Antibody variants against a DnaB-like helicase domain

The target is a DNA helicase DnaB-like N-terminal domain-containing protein from Erwiniaceae: MKKIIVPVSTDAMSRLDLERTIEGDLIEAILDSESFDEMCHRGIFERLNGALDINIDDYEDERITEAANLRVAREIISLEAEGLGEDNNIVQLLTMVDKAIEYDTGVFFFF

The starting antibody Fv, numbered sequentially along each chain, is: VH: EVQLLESGGGLVQPGGSLRLSCAASGFTFSSYEMSWVRQAPGKGLEWVSAISQGGTYTYYADSVKGRFTISRDNSKNTLYLQMNSLRAEDTAVYYCAKADLYSLAFDFWGQGTLVTVSS VL: DIQMTQSPSSLSASVGDRVTITCRASQSILSFLNWYQQKPGKAPKLLIYAASSLQSGVPSRFSGSGSGTDFTLTISSLQPEDFATYYCQQDKKDPFTFGQGTKVEIK

Modelled complex:
């Protein structure tokens, strides 16, 4: 099961790192195989990896934290989201990045 | 109306310490990253330090690492810069600056407070 | 650290002139480039963010362009109030470095 997660506070993010999250700590998006494959084929993870020097893949977990990194991610995802409907997972990811910026937390990839 | 008001500048000897404050009003202080930017007399702008909304992350220019500490008190809408081991090259006007939410551009600046480090 | 180099260091121009200032980053900063104006004795003022986005309240004669490493601030028709020093700044990665400034003076 592939998940994208945003903690709703810095305390929630700390609990996530300790594997001690409580109800209400996390905003979650669950990706099915078709959605994950579509995102991979559009190259969004490759672009994020290149721009941020990270490794979002289906082998290991990854995260985007810190203000400058989240804004770089937001720019890349926003360009990919152009013309896509509200139900598309890339548009959902953009919303999640905006939440991470608002909460001063991060976007976590559990693939 | 967004307002940022720096205070705490003054004359200090090399090796001394000084604490700057920036009182913020007119916006939700806790929602924005804040920075200190300085300008030596007759010189350009130099970014000094930044702190995230909740204080989780702090950042420093190499020239001040280990000597300066940025902090914030969101309950008092106040940004701080503790400056230790001051040197002559730290002489500058110090500005408090507010970052935008979706950009880290400094959309509002204080008037600045002068720090002079001299024997 | 990402070095930001402005050109020219200073220029002289007349009211009504088109003025162009360039800024070069030592590595790609995508579009994470801001422009500020500063008059003597005053705090800087944000003009342009994200390379080309005009800050609210800034006259439309100011424009920004570029991406990657090469960026330009343009003033299409210089006005008396535009004589100032202009700074670029990158906000892609800390430390959030400024260029050295470009002074625009009355000819």
């Amino acid at each position: 099961m592939k998940k994208i997660i945003v903690p709703v506070s810095t305390d929630a993010m700390s609990r996530l790192d300790l594997e001690r999250t409580i109800e209400g700590d996390l905003i979650e998006a669950i990706l099915d195989s078709e959605s994950f494959d579509e995102m991979c084929h559009r190259g969004i993870f490759e672009r994020l990896n290149g721009a941020l020097d990270i490794n979002i893949d289906d082998y290991e977990d990854e995260r985007i934290t810190e203000a400058a990194n989240l804004r770089v991610a937001r720019e890349i995802i926003s360009l990919e989201a152009e013309g896509l409907g509200e139900d598309n997972n890339i548009v959902q990811l953009l919303t999640m990045v905006d939440k991470a910026i608002e909460y001063d937390t991060g976007v976590f990839f559990f693939f | 109306e967004v307002q940022l008001l720096e205070s705490g500048g003054g004359l200090v000897q090399p090796g001394g310490s000084l604490r700057l404050s920036c009182a913020a009003s007119g916006f939700t202080f806790s929602s924005y990253e804040m920075s200190w930017v300085r300008q030596a007399p007759g010189k350009g702008l130099e970014w000094v330090s930044a702190i995230s909304q909740g204080g989780t992350y702090t950042y420093y220019a190499d020239s001040v690492k280990g000597r300066f500490t940025i902090s914030r008190d969101n309950s008092k809408n106040t940004l701080y810069l503790q400056m230790n081991s001051l040197r002559a090259e730290d002489t500058a006007v110090y500005y408090c600056a507010k970052a935008d939410l979706y950009s880290l551009a400094f959309d509002f600046w204080g008037q600045g407070t002068l720090v002079t480090v001299s024997s | 650290d990402i070095q930001m180099t402005q050109s020219p260091s200073s220029l002289s121009a007349s009211v009504g002139d088109r003025v162009t200032i360039t800024c070069r980053a030592s590595q790609s900063i995508l579009s994470f480039l801001n422009w500020y104006q500063q008059k003597p004795g005053k705090a800087p003022k944000l003009l342009i963010y994200a390379a080309s986005s005009l800050q609210s309240g800034v006259p439309s004669r100011f424009s920004g362009s570029g991406s990657g490493t090469d960026f330009t601030l343009t003033i299409s028709s210089l006005q008396p109030e535009d004589f100032a020093t202009y700074y670029c700044q990158q906000d892609k990665k800390d430390p959030f470095t400024f260029g050295q400034g470009t002074k625009v003076e009355i000819k």

All structures and binding outcomes here are predictions drawn from modelled interfaces, not measurements.

1. Is the target predicted to be bound less tightly after VL L30I and S31E? Yes, far less tightly than by the starting design, the model predicts. Leu30 and Ser31 only graze target Val72 and Glu75, respectively, yet the variant finds no reliable pose. A glutamate beside Glu75 may be repelled, though either replacement could be responsible. The starting design remains the reference, the best so far.

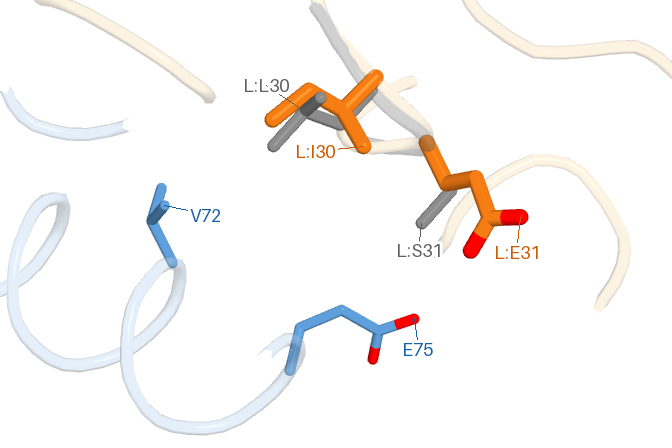
VL L30I and S31E near target Val72 and Glu75, with old side chains gray, new ones orange and target residues blue. Dashes in these pictures mark polar contacts in a single prediction; the text counts only contacts that most of the models share.

2. Would the VH E33A variant be expected to bind more weakly than the reference, or more strongly? Much more weakly, most likely. Glu33 merely brushes target Ala67, which does not explain why the model cannot place the alanine variant. The negative charge may matter more than that contact suggests.

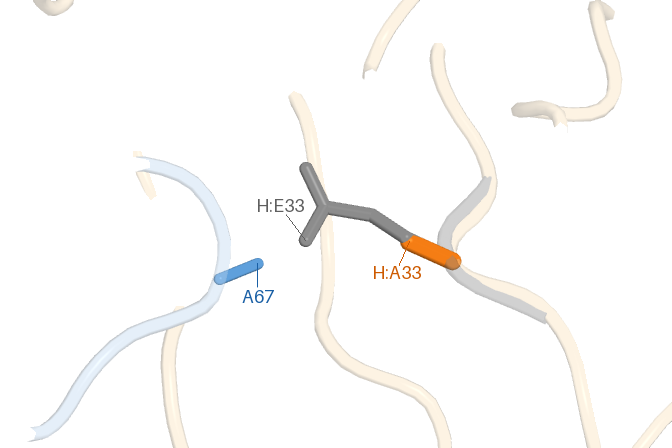
VH E33A near target Ala67.

3. Do VH T56E, Y57F and Y102R hurt or help predicted binding? They hurt badly, leaving no dependable pose. In the reference, Thr56 lies at the edge of target Thr10 and Asp104, Tyr57 rests against Glu66, and Tyr102 against Arg74 and Ile101. Placing an acid by Asp104 and a base by Arg74 could cause repulsion at both sites, while Phe57 lacks tyrosine's hydroxyl.

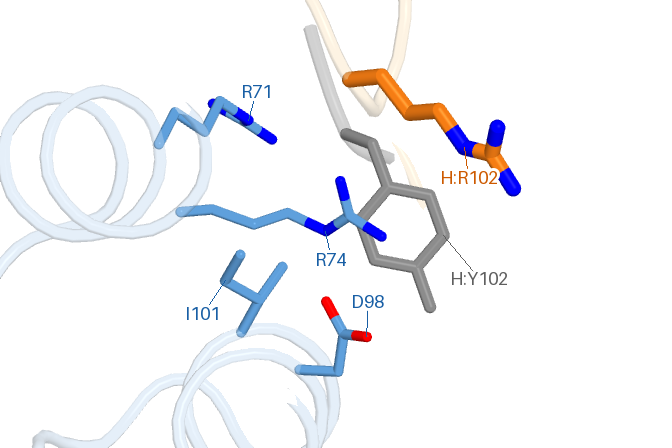
VH Y102R with target Arg71, Arg74, Asp98 and Ile101.

4. Is predicted binding impaired by VH Y57S with VL F32W? Yes, severely, and no convincing complex emerges. Serine is probably too small to cover target Glu66 as Tyr57 does, and tryptophan may fit poorly where Phe32 meets target Arg71, Val72 and Glu75. This variant cannot separate the two effects.

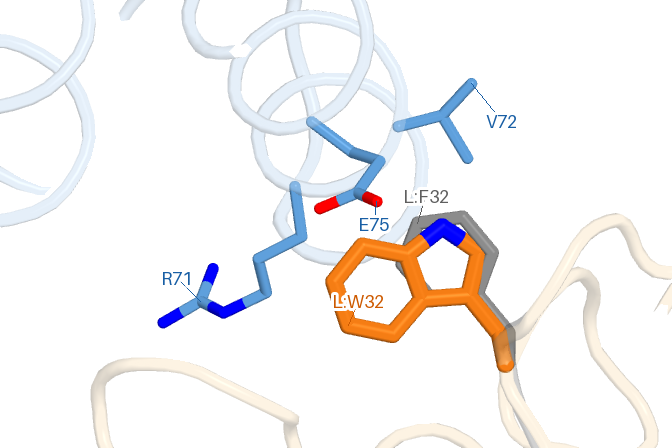
VL F32W with target Arg71, Val72 and Glu75.

5. Does VL F32Y strengthen, weaken or preserve computed binding? It weakens it greatly, by this estimate. One added hydroxyl is enough to leave the pose uncertain. Phe32 lies against the target helix bearing Arg71, Val72 and Glu75, where there may be neither room nor a partner for that polar group.

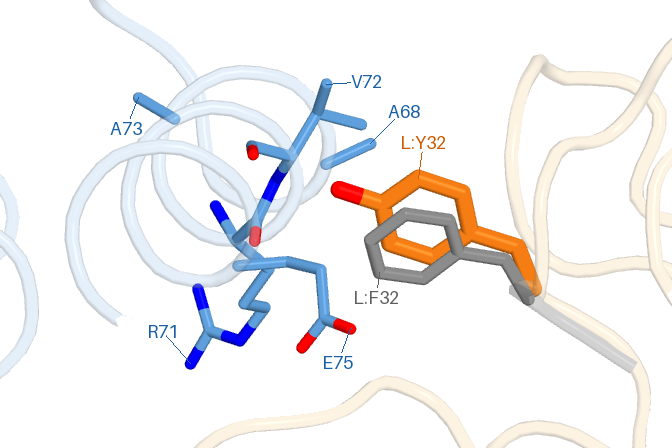
VL F32Y beside target Arg71, Val72 and Glu75.

6. Is weaker binding predicted with VH Q53N, VH L101Y and VL S31K? No, better binding is predicted, and this variant becomes the reference. Asn53 keeps glutamine's contact with target Asp104 and its hydrogen bond to the Ile101 backbone, adding another to the Glu102 backbone. Tyr101, like the leucine, bonds through its backbone to target Arg71 and leans on Ile101, while Lys31 makes no lasting contact.

VH Gly55 and Thr56 gain backbone hydrogen bonds to target Asp104, and Thr56 also bonds to Thr10. VH Tyr59 loses its bond to target Glu66, and VH Tyr102 its packing against Ile101. A better-seated CDR-H2 loop may explain the gain, but no single replacement can be credited.

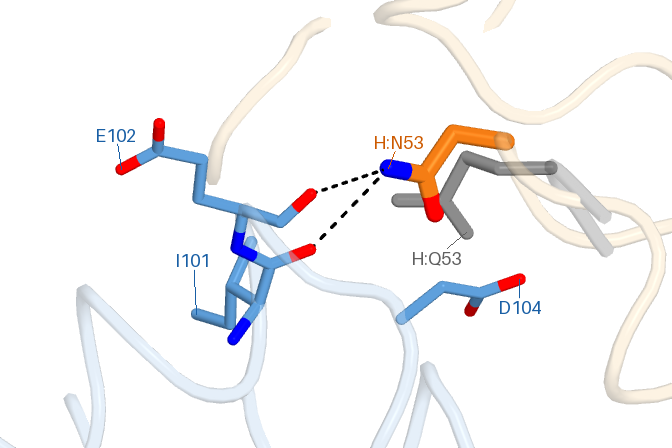
VH Q53N with target Ile101, Glu102 and Asp104.

7. Is the target predicted to be bound less tightly after VH E33D? No, more tightly in the model, so Asp33 is carried forward. Where glutamate only skimmed target Ala67, aspartate forms a salt bridge with Arg71, presumably because the shorter side chain positions its charge better. VL Lys92 also comes to rest on target Val72, while VH Asn53 gives up its bond to Glu102.

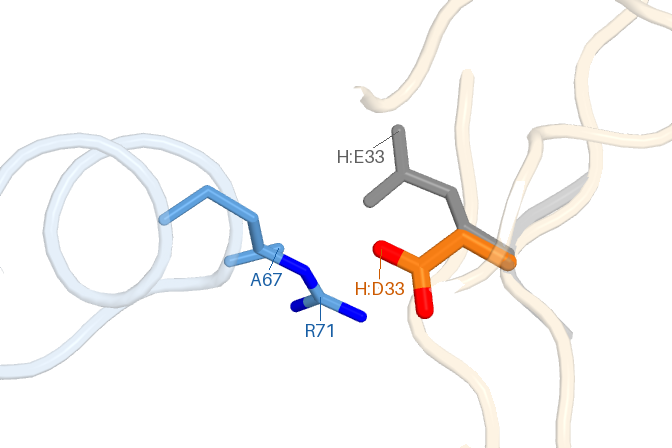
VH E33D with target Ala67 and Arg71.

8. Would the VL D91T variant be expected to bind more weakly than the reference, or more strongly? Probably neither; the predictions are roughly equal. Both side chains make only glancing contact with target Ala68, so the charge here seems dispensable. VH Leu104 loses its packing against target Ala67 at little apparent cost, and the reference stands.

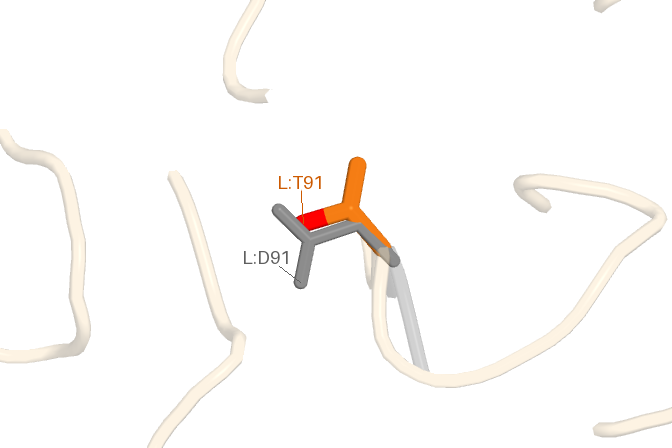
VL D91T, with no target residue close enough to be drawn.

9. Do VH D33L, VH G54L and VL D94L hurt or help predicted binding? They hurt greatly, and the model settles on no clear pose. Leu33 cannot form the salt bridge to target Arg71, and Leu54 may crowd the loop where the glycine backbone bonds to target Asp104. Removing Asp94 takes a like charge away from target Glu66, but any benefit is hidden.

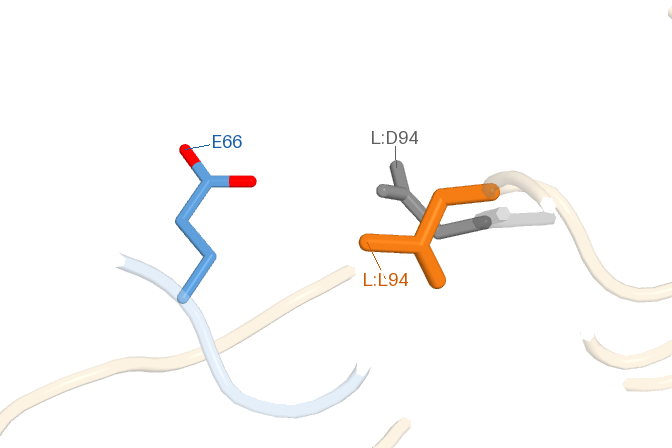
VL D94L near target Glu66.

10. Is predicted binding impaired by VL F32W alone? Yes, heavily. The antibody adopts a different pose, with Trp32 against target Asp37 and His41 instead of Arg71, Val72 and Glu75. Together with the tyrosine result, this suggests that the original site accommodates larger rings poorly.

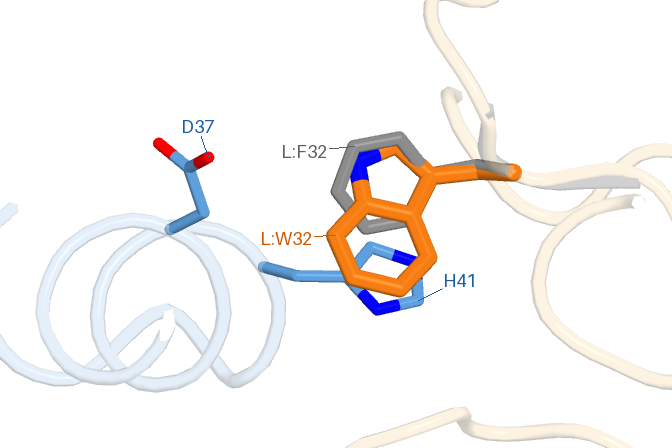
VL F32W with target Asp37 and His41.

11. Do VH D33F and VL F32E strengthen, weaken or preserve computed binding? They weaken it sharply, by this estimate, with no trustworthy pose. Phe33 removes the acid paired with target Arg71, and Glu32 trades a packed ring for a negative charge near target Glu75. Either could account for the loss.

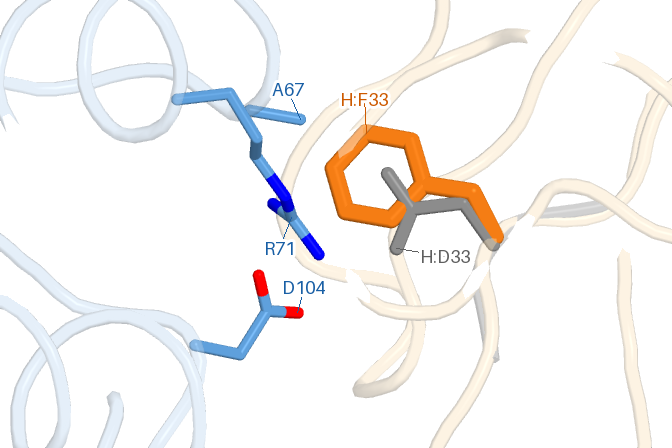
VH D33F with target Ala67, Arg71 and Asp104.

12. Is the variant with VL D91T and P95R expected to bind less well than the reference? No, better binding is expected, and both replacements are kept. Thr91 still only brushes target Ala68, and neither proline nor arginine at 95 holds a steady contact. However, neighbouring VL Asp94 now packs against Ala68 and bonds to its backbone, and VH Thr56 settles on target Thr10. VL Phe96 loses its packing on target Ala68, and VH Leu104 on Ala67.

Since D91T alone changed little, the gain points to P95R, by itself or with Thr91. Removing the rigid proline may let CDR-L3 fit more closely.

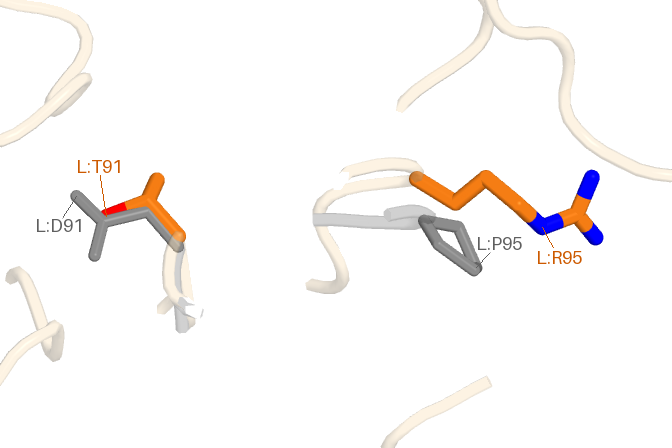
VL D91T and P95R, with no target residue close enough to be drawn.

13. Is the target predicted to be bound less tightly after VH Y57T, VL F32L and VL D94L? Yes, far less tightly, the model predicts, and the pose is unresolved. In this reference, Tyr57 spans target Thr65, Glu66 and Asp104 and bonds to the backbones of Glu66 and Thr105, a reach threonine is unlikely to match. The leucines also remove Phe32's flat ring and the Asp94 side chain beside target Ala67 and Ala68, so the cause may be shared.

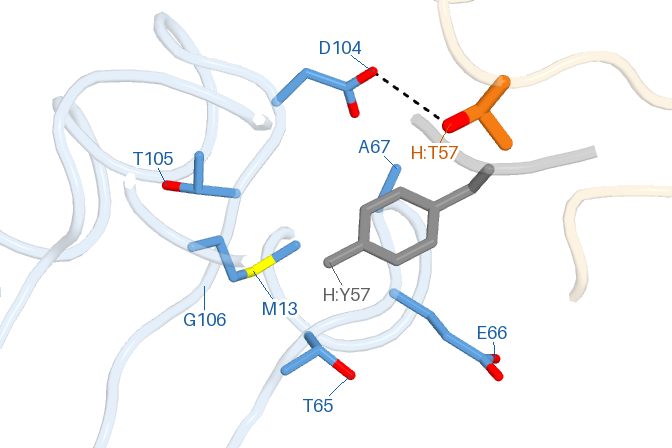
VH Y57T with target Thr65, Glu66, Asp104 and Thr105.

14. Would the variant with VH Y57S, Y59F and Y102Q be expected to bind more weakly than the reference, or more strongly? Much more weakly, most likely, as it cannot be placed with confidence. Besides Tyr57's network, it risks Tyr59's hydrogen bond to the target Ala67 backbone, and Tyr102's bond to Asp98 and packing against Arg74 and Ile101. These tyrosines seem useful for offering both a broad ring and a hydroxyl, though their individual shares are unknown.

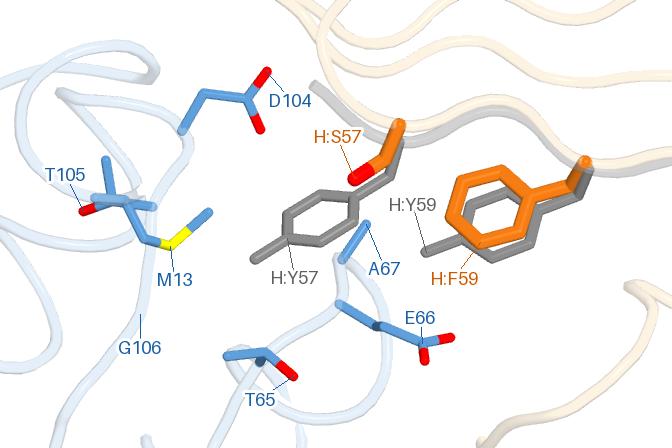
VH Y57S and Y59F with target Thr65, Glu66, Ala67 and Thr105.

15. Does VH S52A hurt or help predicted binding? It hurts. Serine hydrogen-bonds to target Asp104, whereas alanine has no hydroxyl and hardly reaches it. VH Thr56 also loses its packing on target Thr10, and VH Asn53's renewed bond to the Glu102 backbone apparently does not compensate.

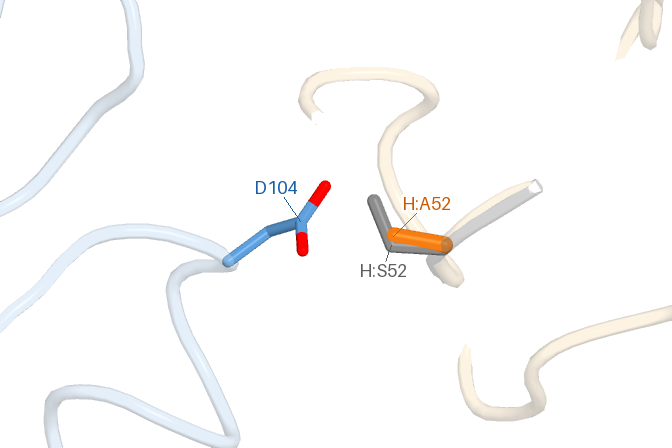
VH S52A with target Asp104.

16. Is predicted binding impaired by VH G54S, Y57W and Y102K? Yes, it is impaired. Ser54 retains glycine's backbone bond to target Asp104 and adds a side-chain bond and packing. Trp57 still covers target Thr65 and Glu66 but loses tyrosine's hydrogen bonds and its contact with Asp104. Lys102 gives up target Asp98 and Ile101 and brings a positive charge against Arg74, while VH Tyr59 loses its bond to Ala67. These losses plausibly outweigh anything serine adds.

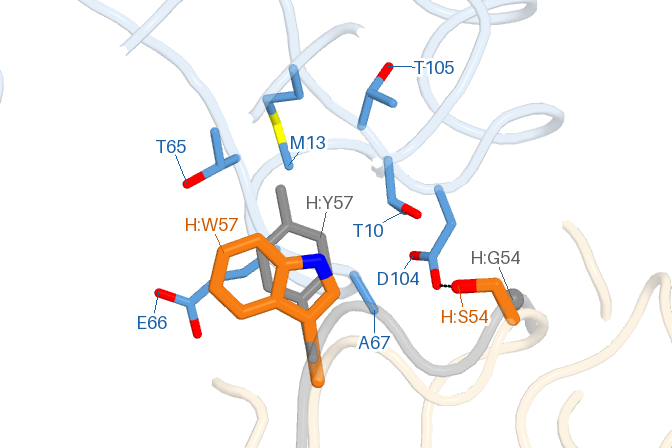
VH Y57W and G54S with target Thr65, Glu66, Asp104 and Thr105.

The best design overall is variant 12, predicted to bind far better than the start. It carries VH E33D, Q53N and L101Y and VL S31K, D91T and P95R: VH: EVQLLESGGGLVQPGGSLRLSCAASGFTFSSYDMSWVRQAPGKGLEWVSAISNGGTYTYYADSVKGRFTISRDNSKNTLYLQMNSLRAEDTAVYYCAKADYYSLAFDFWGQGTLVTVSS VL: DIQMTQSPSSLSASVGDRVTITCRASQSILKFLNWYQQKPGKAPKLLIYAASSLQSGVPSRFSGSGSGTDFTLTISSLQPEDFATYYCQQTKKDRFTFGQGTKVEIK

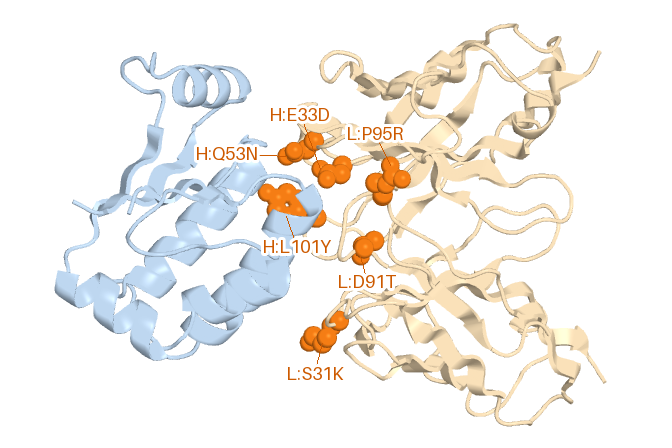
The final complex, with the target pale blue, the binder pale orange and side chains that differ from the start as orange spheres.

The predictions favor a binder that surrounds target Asp104 with hydrogen bonds, from small hydroxyl side chains at VH 52 and 56 and the backbone of VH 54 to 56. At target Arg71 they favor a short acid, VH Asp33, with VH Leu104 and VL Phe32 packed alongside. Tyrosines suit VH 57 and 59, along the target's Thr65 to Ala67 stretch, and VH 102, by Arg74, Asp98 and Ile101. VH Asn53 and Tyr101 complete the contact with target Ile101, and a non-proline residue at VL 95 may help Asp94 reach Ala68.

The predictions disfavor larger rings at VL 32, removing the acid at VH 33 and removing the hydroxyl at VH 52. Less certainly, since these changes come only in combinations, they disfavor replacing the tyrosines at VH 57, 59 and 102, adding acids near target Glu75 or Asp104, and adding bases near target Arg74.